Side-chain replacements in a nanobody against a DUF3240 protein

An aspartate sits in the middle of a helical patch on the target, a DUF3240 domain-containing protein from Alteromonadales, with more aspartates to one side and a methionine and several leucines nearby. We follow a ranked series of nanobody variants directed at this patch. All structures and outcomes here are computed predictions, and none comes from an assay.

Target sequence: MFSSSLVFTFIVPKKHKDDVIDQLMLSDIASGFNIFPIMGYSKKHSAFSLEEQVRGYKDMLKFEVVIEQCELEKLKEELKLLFTTIKIRYWTTTITETGHL

Starting nanobody: EVQLLESGGGEVQPGGSLRLSCAASGFAVEDYLMSWYRQAPGKQREWVSHIFSSGITRYAESVKGRFTISRDNAKNTLYLQMSSLRAEDTAVYYCARLVYDEDFAGFVWGQGTLVTVKP

Numbering runs sequentially along each chain and follows no antibody scheme. Each trial modifies the current lead, the best design so far, and is compared with it.

Trial 1 makes Phe52→Ser/Ile56→Lys in the binder's CDR2 loop. Phe52 lies against the target's Asp19, Asp22 and Leu82, and Ile56 also touches Leu82. Upon these replacements, the complex is predicted to form less readily, so the start remains the current lead. The variant cannot be placed reliably, but losing two hydrophobic partners of Leu82 is a plausible cause.

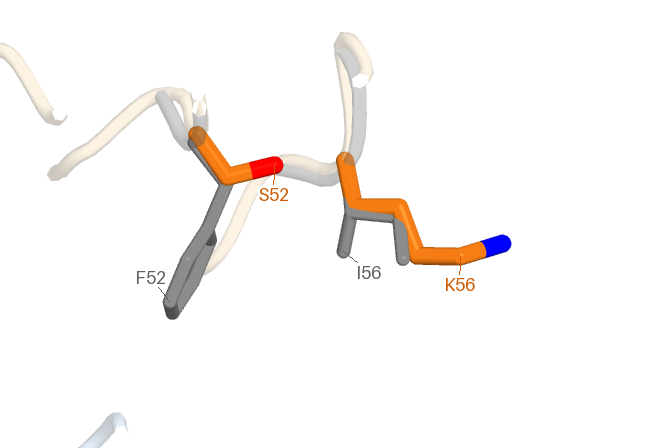
Phe52→Ser/Ile56→Lys, with the old binder overlaid on the new pose, old side chains gray and new ones orange; target residues, blue in close-ups, are too distant to appear. In every panel, a dashed line is a polar contact in that particular model; the text goes by what most predictions agree on, which may be fewer bonds.

Trial 2 makes Leu33→Asn/Leu98→Asp, in CDR1 and CDR3 respectively. Both leucines rest on the target's Asp22 and Leu26. Think of this pair as a predicted downgrade to binding; it is dropped. The model offers no dependable geometry, though polar groups probably suit Leu26 poorly, and an aspartate could repel Asp22.

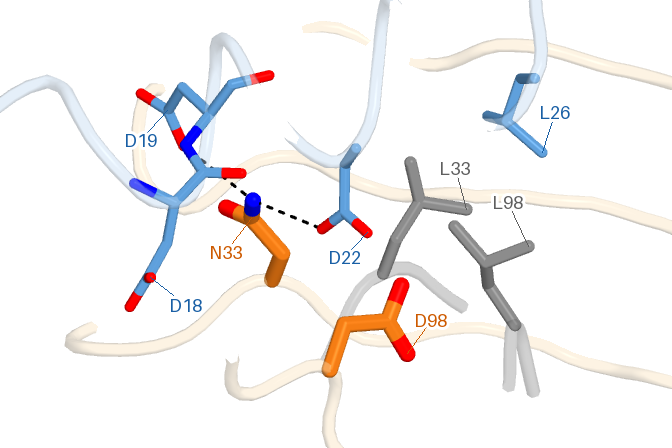
Leu33→Asn/Leu98→Asp beside target Asp18, Asp19, Asp22 and Leu26.

Trial 3 makes Phe52→Tyr/Arg58→Ala. Phe52 touches the target's Asp19, Asp22 and Leu82, while Arg58 hydrogen-bonds to Gln23 and leans on Leu81. Predicted affinity improves, and this variant becomes the current lead. Tyr52 keeps Asp19 and Leu82 and takes over the bond to Gln23. Ala58 still meets Leu81, now joined by the binder's framework Trp47, although binder Tyr100 loses touch with target Ile21. A smaller residue at 58 may let Trp47 approach, but the two replacements cannot be judged separately.

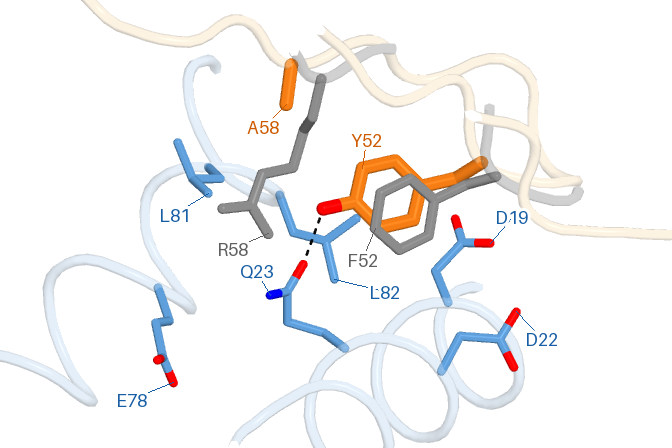
Phe52→Tyr/Arg58→Ala with target Asp19, Asp22, Gln23, Leu81 and Leu82.

Trial 4 makes Ile56→Thr/Tyr100→Asp. Ile56 contacts the target's Leu82, and Tyr100, in CDR3, hydrogen-bonds to Asp22 and lies against Met25. In this variant, the binder's modelled hold on the target is far weaker, and the current lead stands. No trustworthy arrangement emerges. A likely contributor is the exchange of a ring that can donate a hydrogen bond to Asp22 for a short side chain that shares its charge.

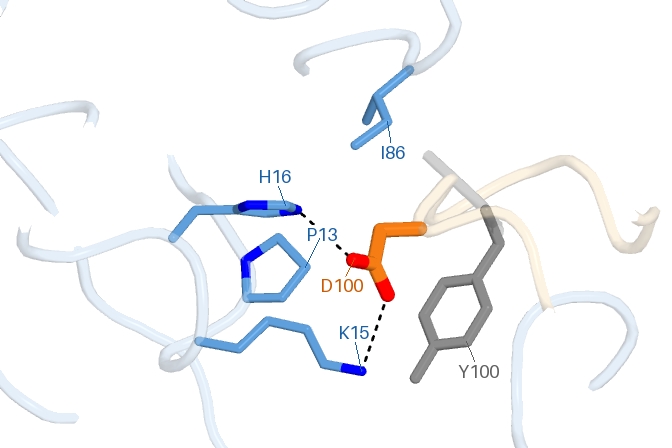
Tyr100→Asp, with the old binder overlaid on the new pose, near target Pro13, Lys15, His16 and Ile86.

Trial 5 makes Ile56→Tyr/Ala58→Glu, where the old residues touch the target's Leu82 and Leu81 respectively. Adding these replacements is expected to make binding much weaker, so neither is kept. The new contacts are uncertain. A bulky ring may crowd the leucine pair, and a glutamate would gain little there in return for shedding its water.

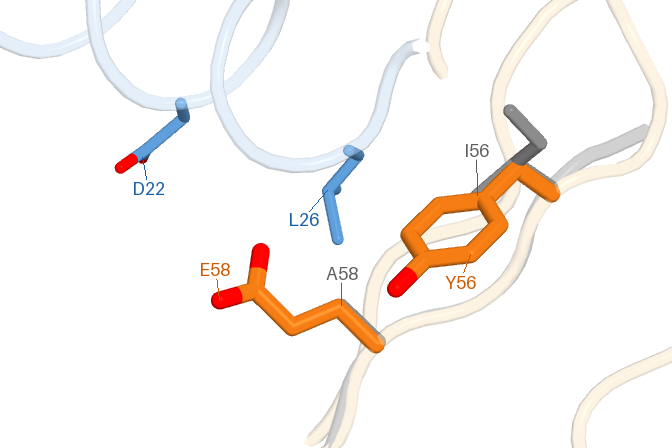
Ile56→Tyr/Ala58→Glu, with the old binder overlaid on the new pose, near target Asp22 and Leu26.

Trial 6 makes Tyr52→Phe/Ser53→Arg. Tyr52 touches the target's Asp19 and Leu82 and bonds to Gln23, while Ser53 hydrogen-bonds to Asp19. Upon this change, the complex is predicted to form more readily, giving a new current lead that retains Ala58. Phe52 gives up only the Gln23 bond. Arg53 lies along Asp18, bonds to Asp19 through its own backbone and forms a salt bridge with Asp22. A long, positive side chain among these aspartates is the likeliest explanation, although it is not tested alone.

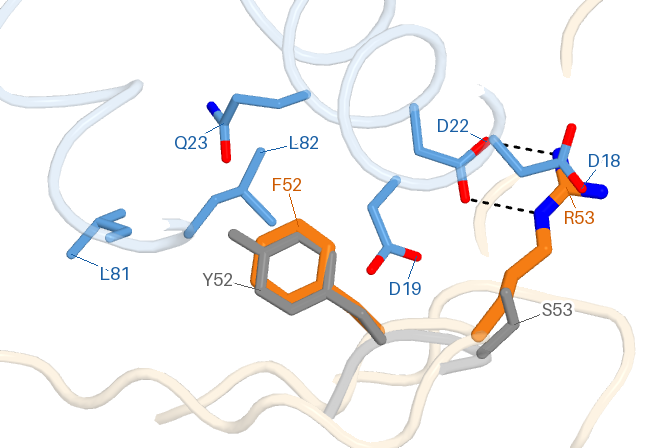
Tyr52→Phe/Ser53→Arg with target Asp18, Asp19, Asp22, Gln23 and Leu82.

Trial 7 makes Ile56→Lys/Ala58→Phe, changing the residues that meet the target's Leu82 and Leu81. Think of it as a downgrade in computed binding; the current lead stays. Lys56 forms a salt bridge with Asp19 and bonds to the Leu82 backbone, but Phe58 only grazes the leucines. Elsewhere in the binder, Phe52 gains Asp22 and Leu26 and Arg53 bonds to the Asp18 backbone, while Trp47 leaves Leu81 and the backbones of Arg53 and Ser54 release Asp19. A new salt bridge, it seems, need not repay the disturbance around it.

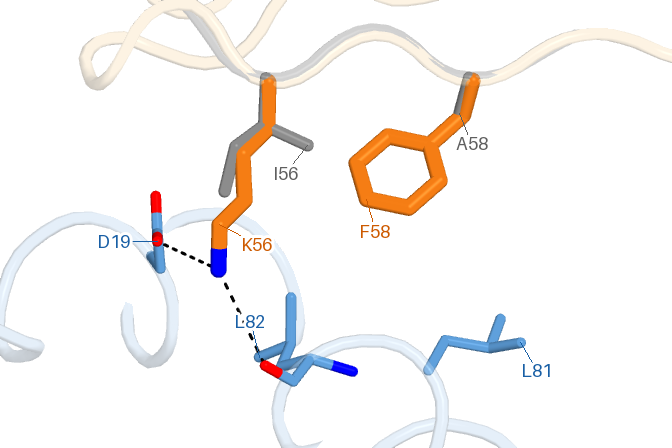
Ile56→Lys/Ala58→Phe, with the old binder overlaid on the new pose, near target Asp19, Leu81 and Leu82.

Trial 8 makes Leu98→Phe/Ala105→His in CDR3. Leu98 touches the target's Asp22 and Leu26, and Ala105 touches Met25. Predicted affinity improves, and both replacements join Arg53 and Ala58 in the current lead. Phe98 spans Met25 and Leu26, while His105 rests on Met25 and hydrogen-bonds to its backbone. Binder Ile56 slips away from Leu82. Enclosing the flexible, hydrophobic methionine with rings may explain the gain.

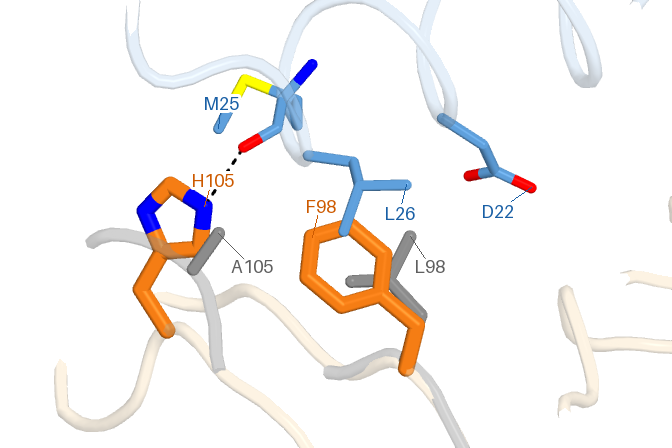
Leu98→Phe/Ala105→His with target Asp22, Met25 and Leu26.

Trial 9 makes Phe98→Leu/His105→Pro. Both old rings contact the target's Met25, with Phe98 also reaching Leu26. In this variant, the binder's predicted hold is weaker, and it is set aside. Leu98 returns to Asp22 and Leu26, and Pro105 makes no lasting contact. Binder Phe104 now meets Met25, but apparently cannot make up for the lost rings and the histidine's hydrogen bond.

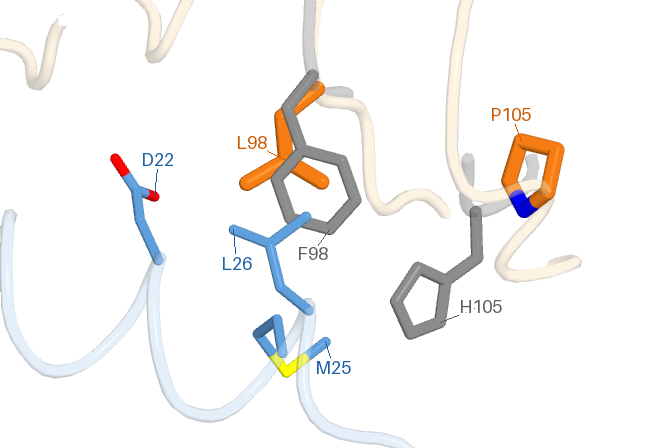
Phe98→Leu/His105→Pro with target Asp22, Met25 and Leu26.

Trial 10 makes Ala58→Ser/Phe98→Leu. Ala58 touches the target's Leu81, and Phe98 covers Met25 and Leu26. Adding this pair is expected to leave binding about the same, so the current lead stays. Ser58 keeps Leu81, and Leu98 meets Asp22 and Leu26. Binder Trp47 loses Leu81, while Phe52 gains it along with Asp22, and Ile56 regains Leu82. Leucine at 98 appears tolerable, which points to position 105 as the likelier trouble in trial 9.

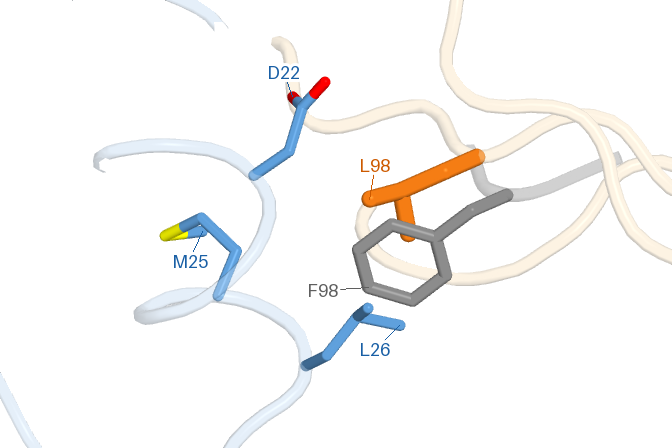
Phe98→Leu with target Asp22, Met25 and Leu26.

Trial 11 makes Arg53→His/Phe98→Tyr. Arg53 engages the target's Asp18, Asp19 and Asp22, and Phe98 lies over Met25 and Leu26. Upon these replacements, the modelled complex forms far less readily, and neither is kept. His53 preserves the Asp18 and Asp19 contacts but lacks the salt bridge. Tyr98 keeps Met25 and Leu26 and adds hydrogen bonding to their backbone, and binder Ile56 regains Leu82. Histidine is shorter than arginine and mostly neutral, so the missing charge pair is a reasonable suspect, though burying the tyrosine hydroxyl may also cost something.

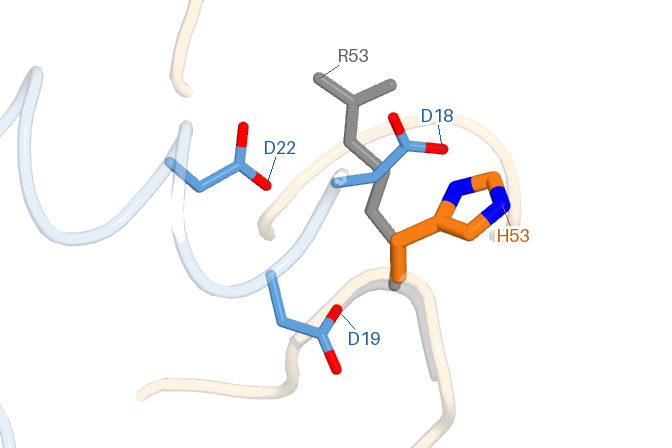
Arg53→His with target Asp18, Asp19 and Asp22.

Trial 12 makes Phe52→Tyr/Phe98→Trp. The first ring touches the target's Asp19 and Leu82, the second Met25 and Leu26. Think of this as roughly neutral for predicted binding; the current lead is unchanged. Those contacts persist, while Tyr52 adds a hydrogen bond to Gln23 and Trp98 one to the Asp22 backbone. Such bonds may do little more than replace bonds to water.

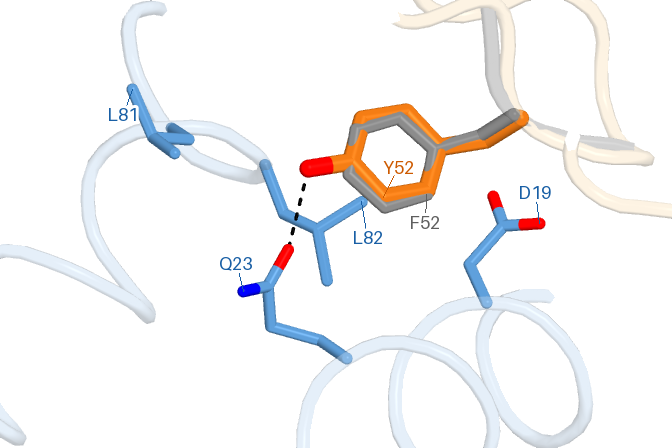
Phe52→Tyr with target Asp19, Gln23, Leu81 and Leu82.

Trial 13 makes Leu33→Tyr/Phe98→Arg. Leu33 now touches only the target's Asp22, while Phe98 covers Met25 and Leu26. Predicted affinity is greatly reduced, and the pair is dropped. Tyr33 reaches Asp22 and Leu26, and Arg98 trades its hydrophobic partners for a salt bridge with Asp22. Despite added contacts from binder Phe52, Arg53 and Ile56, its His50 loses Leu26 and its Tyr100 loses Ile21 and Met25. The charge and bulk probably disrupt the hydrophobic part of the interface.

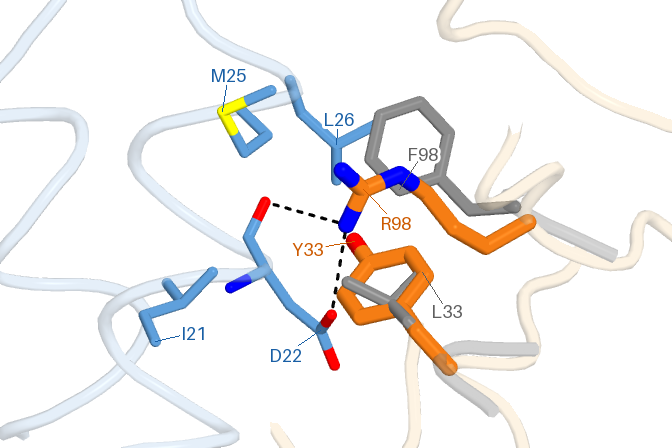
Leu33→Tyr/Phe98→Arg with target Ile21, Asp22, Met25 and Leu26.

Trial 14 makes His50→Val/Tyr100→Val. His50 touches the target's Leu26, and Tyr100 lies across Ile21, Asp22 and Met25, hydrogen-bonding to Asp22. In this variant, the computed hold on the target is weaker, so the current lead stands. Val50 has no consistent partner, and Val100 retains only Met25. Binder Phe98 gains Asp22, but His105 loses its bond to Met25. Valine seems too short to stand in for these rings.

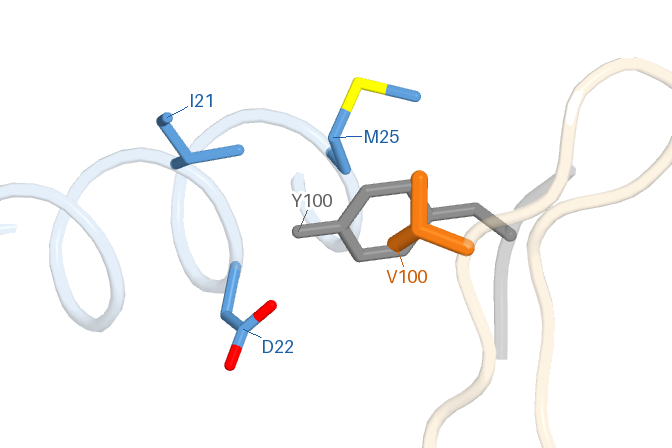
Tyr100→Val with target Ile21, Asp22 and Met25.

Trial 15 makes Ser54→Asn/Thr57→Leu. Ser54 bonds to the target's Asp19 through both backbone and side chain, while Thr57 just brushes Leu81. Adding these replacements is expected to weaken binding, and they are not carried forward. Asn54 still touches and bonds to Asp19 and reaches the backbone of target Lys15, but its own backbone bond is gone. Leu57 stays marginal, and binder Ile56 regains Leu82. The smaller serine may seat the loop better against Asp19.

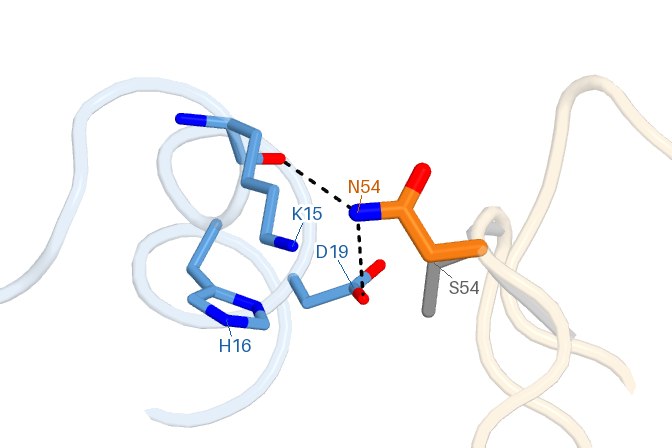
Ser54→Asn with target Lys15, His16 and Asp19.

Trial 16 makes Glu30→Ser/His105→Asp. Glu30, in CDR1, has no regular target contact, whereas His105 touches and bonds to the target's Met25. Upon this change, the complex is predicted to form less readily, and the current lead stays. Neither new residue engages the target consistently. Losing the Met25 contacts is the simplest reading, perhaps compounded by bringing a negative charge toward an acidic helix.

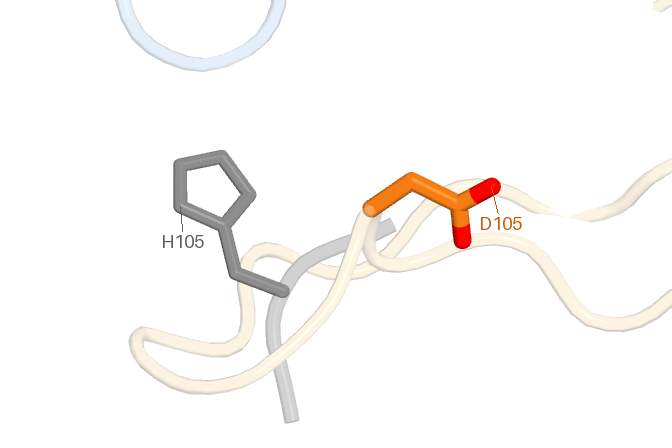
His105→Asp, with the old binder overlaid on the new pose and no target residue near enough to draw.

Trial 17 makes Phe52→Val/Ile56→Ala. Phe52 touches the target's Asp19 and Leu82, while Ile56 only skims Asp19, Leu81 and Leu82. Think of this as a predicted downgrade, which is not kept. Val52 retains both partners and Ala56 remains peripheral, but binder Trp47 loses Leu81 and His50 loses Leu26. The larger side chains may help position their neighbours.

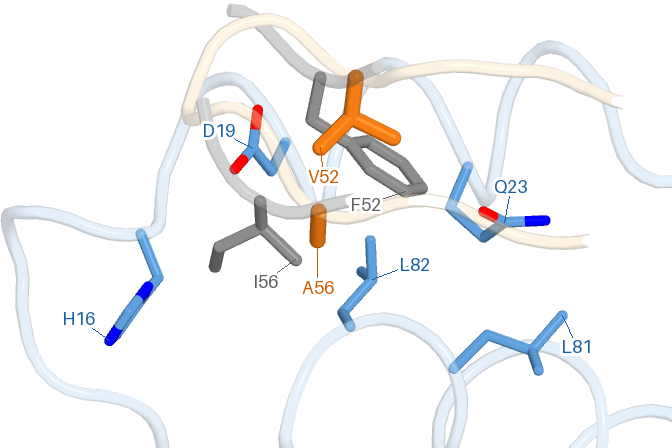
Phe52→Val/Ile56→Ala with target His16, Asp19, Gln23, Leu81 and Leu82.

The best design overall comes from trial 8 and is predicted to bind far better than the start. It carries Ser53→Arg/Arg58→Ala/Leu98→Phe/Ala105→His.

Final nanobody: EVQLLESGGGEVQPGGSLRLSCAASGFAVEDYLMSWYRQAPGKQREWVSHIFRSGITAYAESVKGRFTISRDNAKNTLYLQMSSLRAEDTAVYYCARFVYDEDFHGFVWGQGTLVTVKP

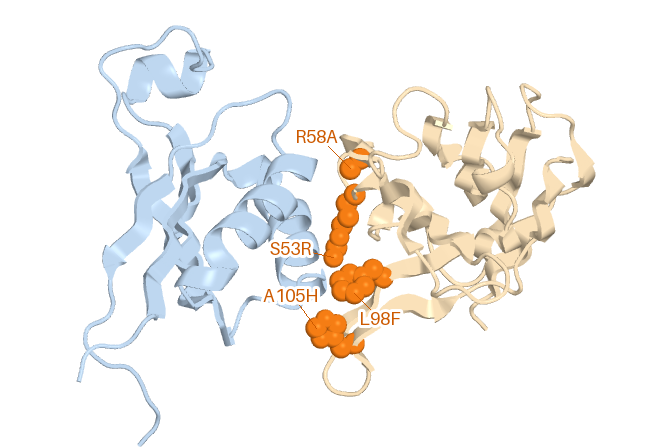
The final complex, with the target pale blue, the binder pale orange and side chains that differ from the start as orange spheres.

Against the target's aspartates, the predictions favor a binder with arginine at 53 to pair with Asp22, serine at 54 to bond to Asp19, and tyrosine at 100 to bond to Asp22 while covering Ile21 and Met25. Around the target's Met25 and Leu26, they favor histidine at 105 and a hydrophobic residue at 98, supported by binder Leu33, His50 and Phe107. Phenylalanine serves at 98, with leucine and tryptophan comparable in the pairs tried. Near the target's Leu81 and Leu82, they favor an aromatic ring at 52, isoleucine at 56 and a small residue at 58.

The predictions disfavor acidic replacements at the interface, charge at 98, bulk at 58, and shrinking the rings at 50, 52 or 100. Because every trial changes two residues, each preference is an inference. Together they suggest that an added hydrogen bond or salt bridge is worth having mainly when the packing around it survives.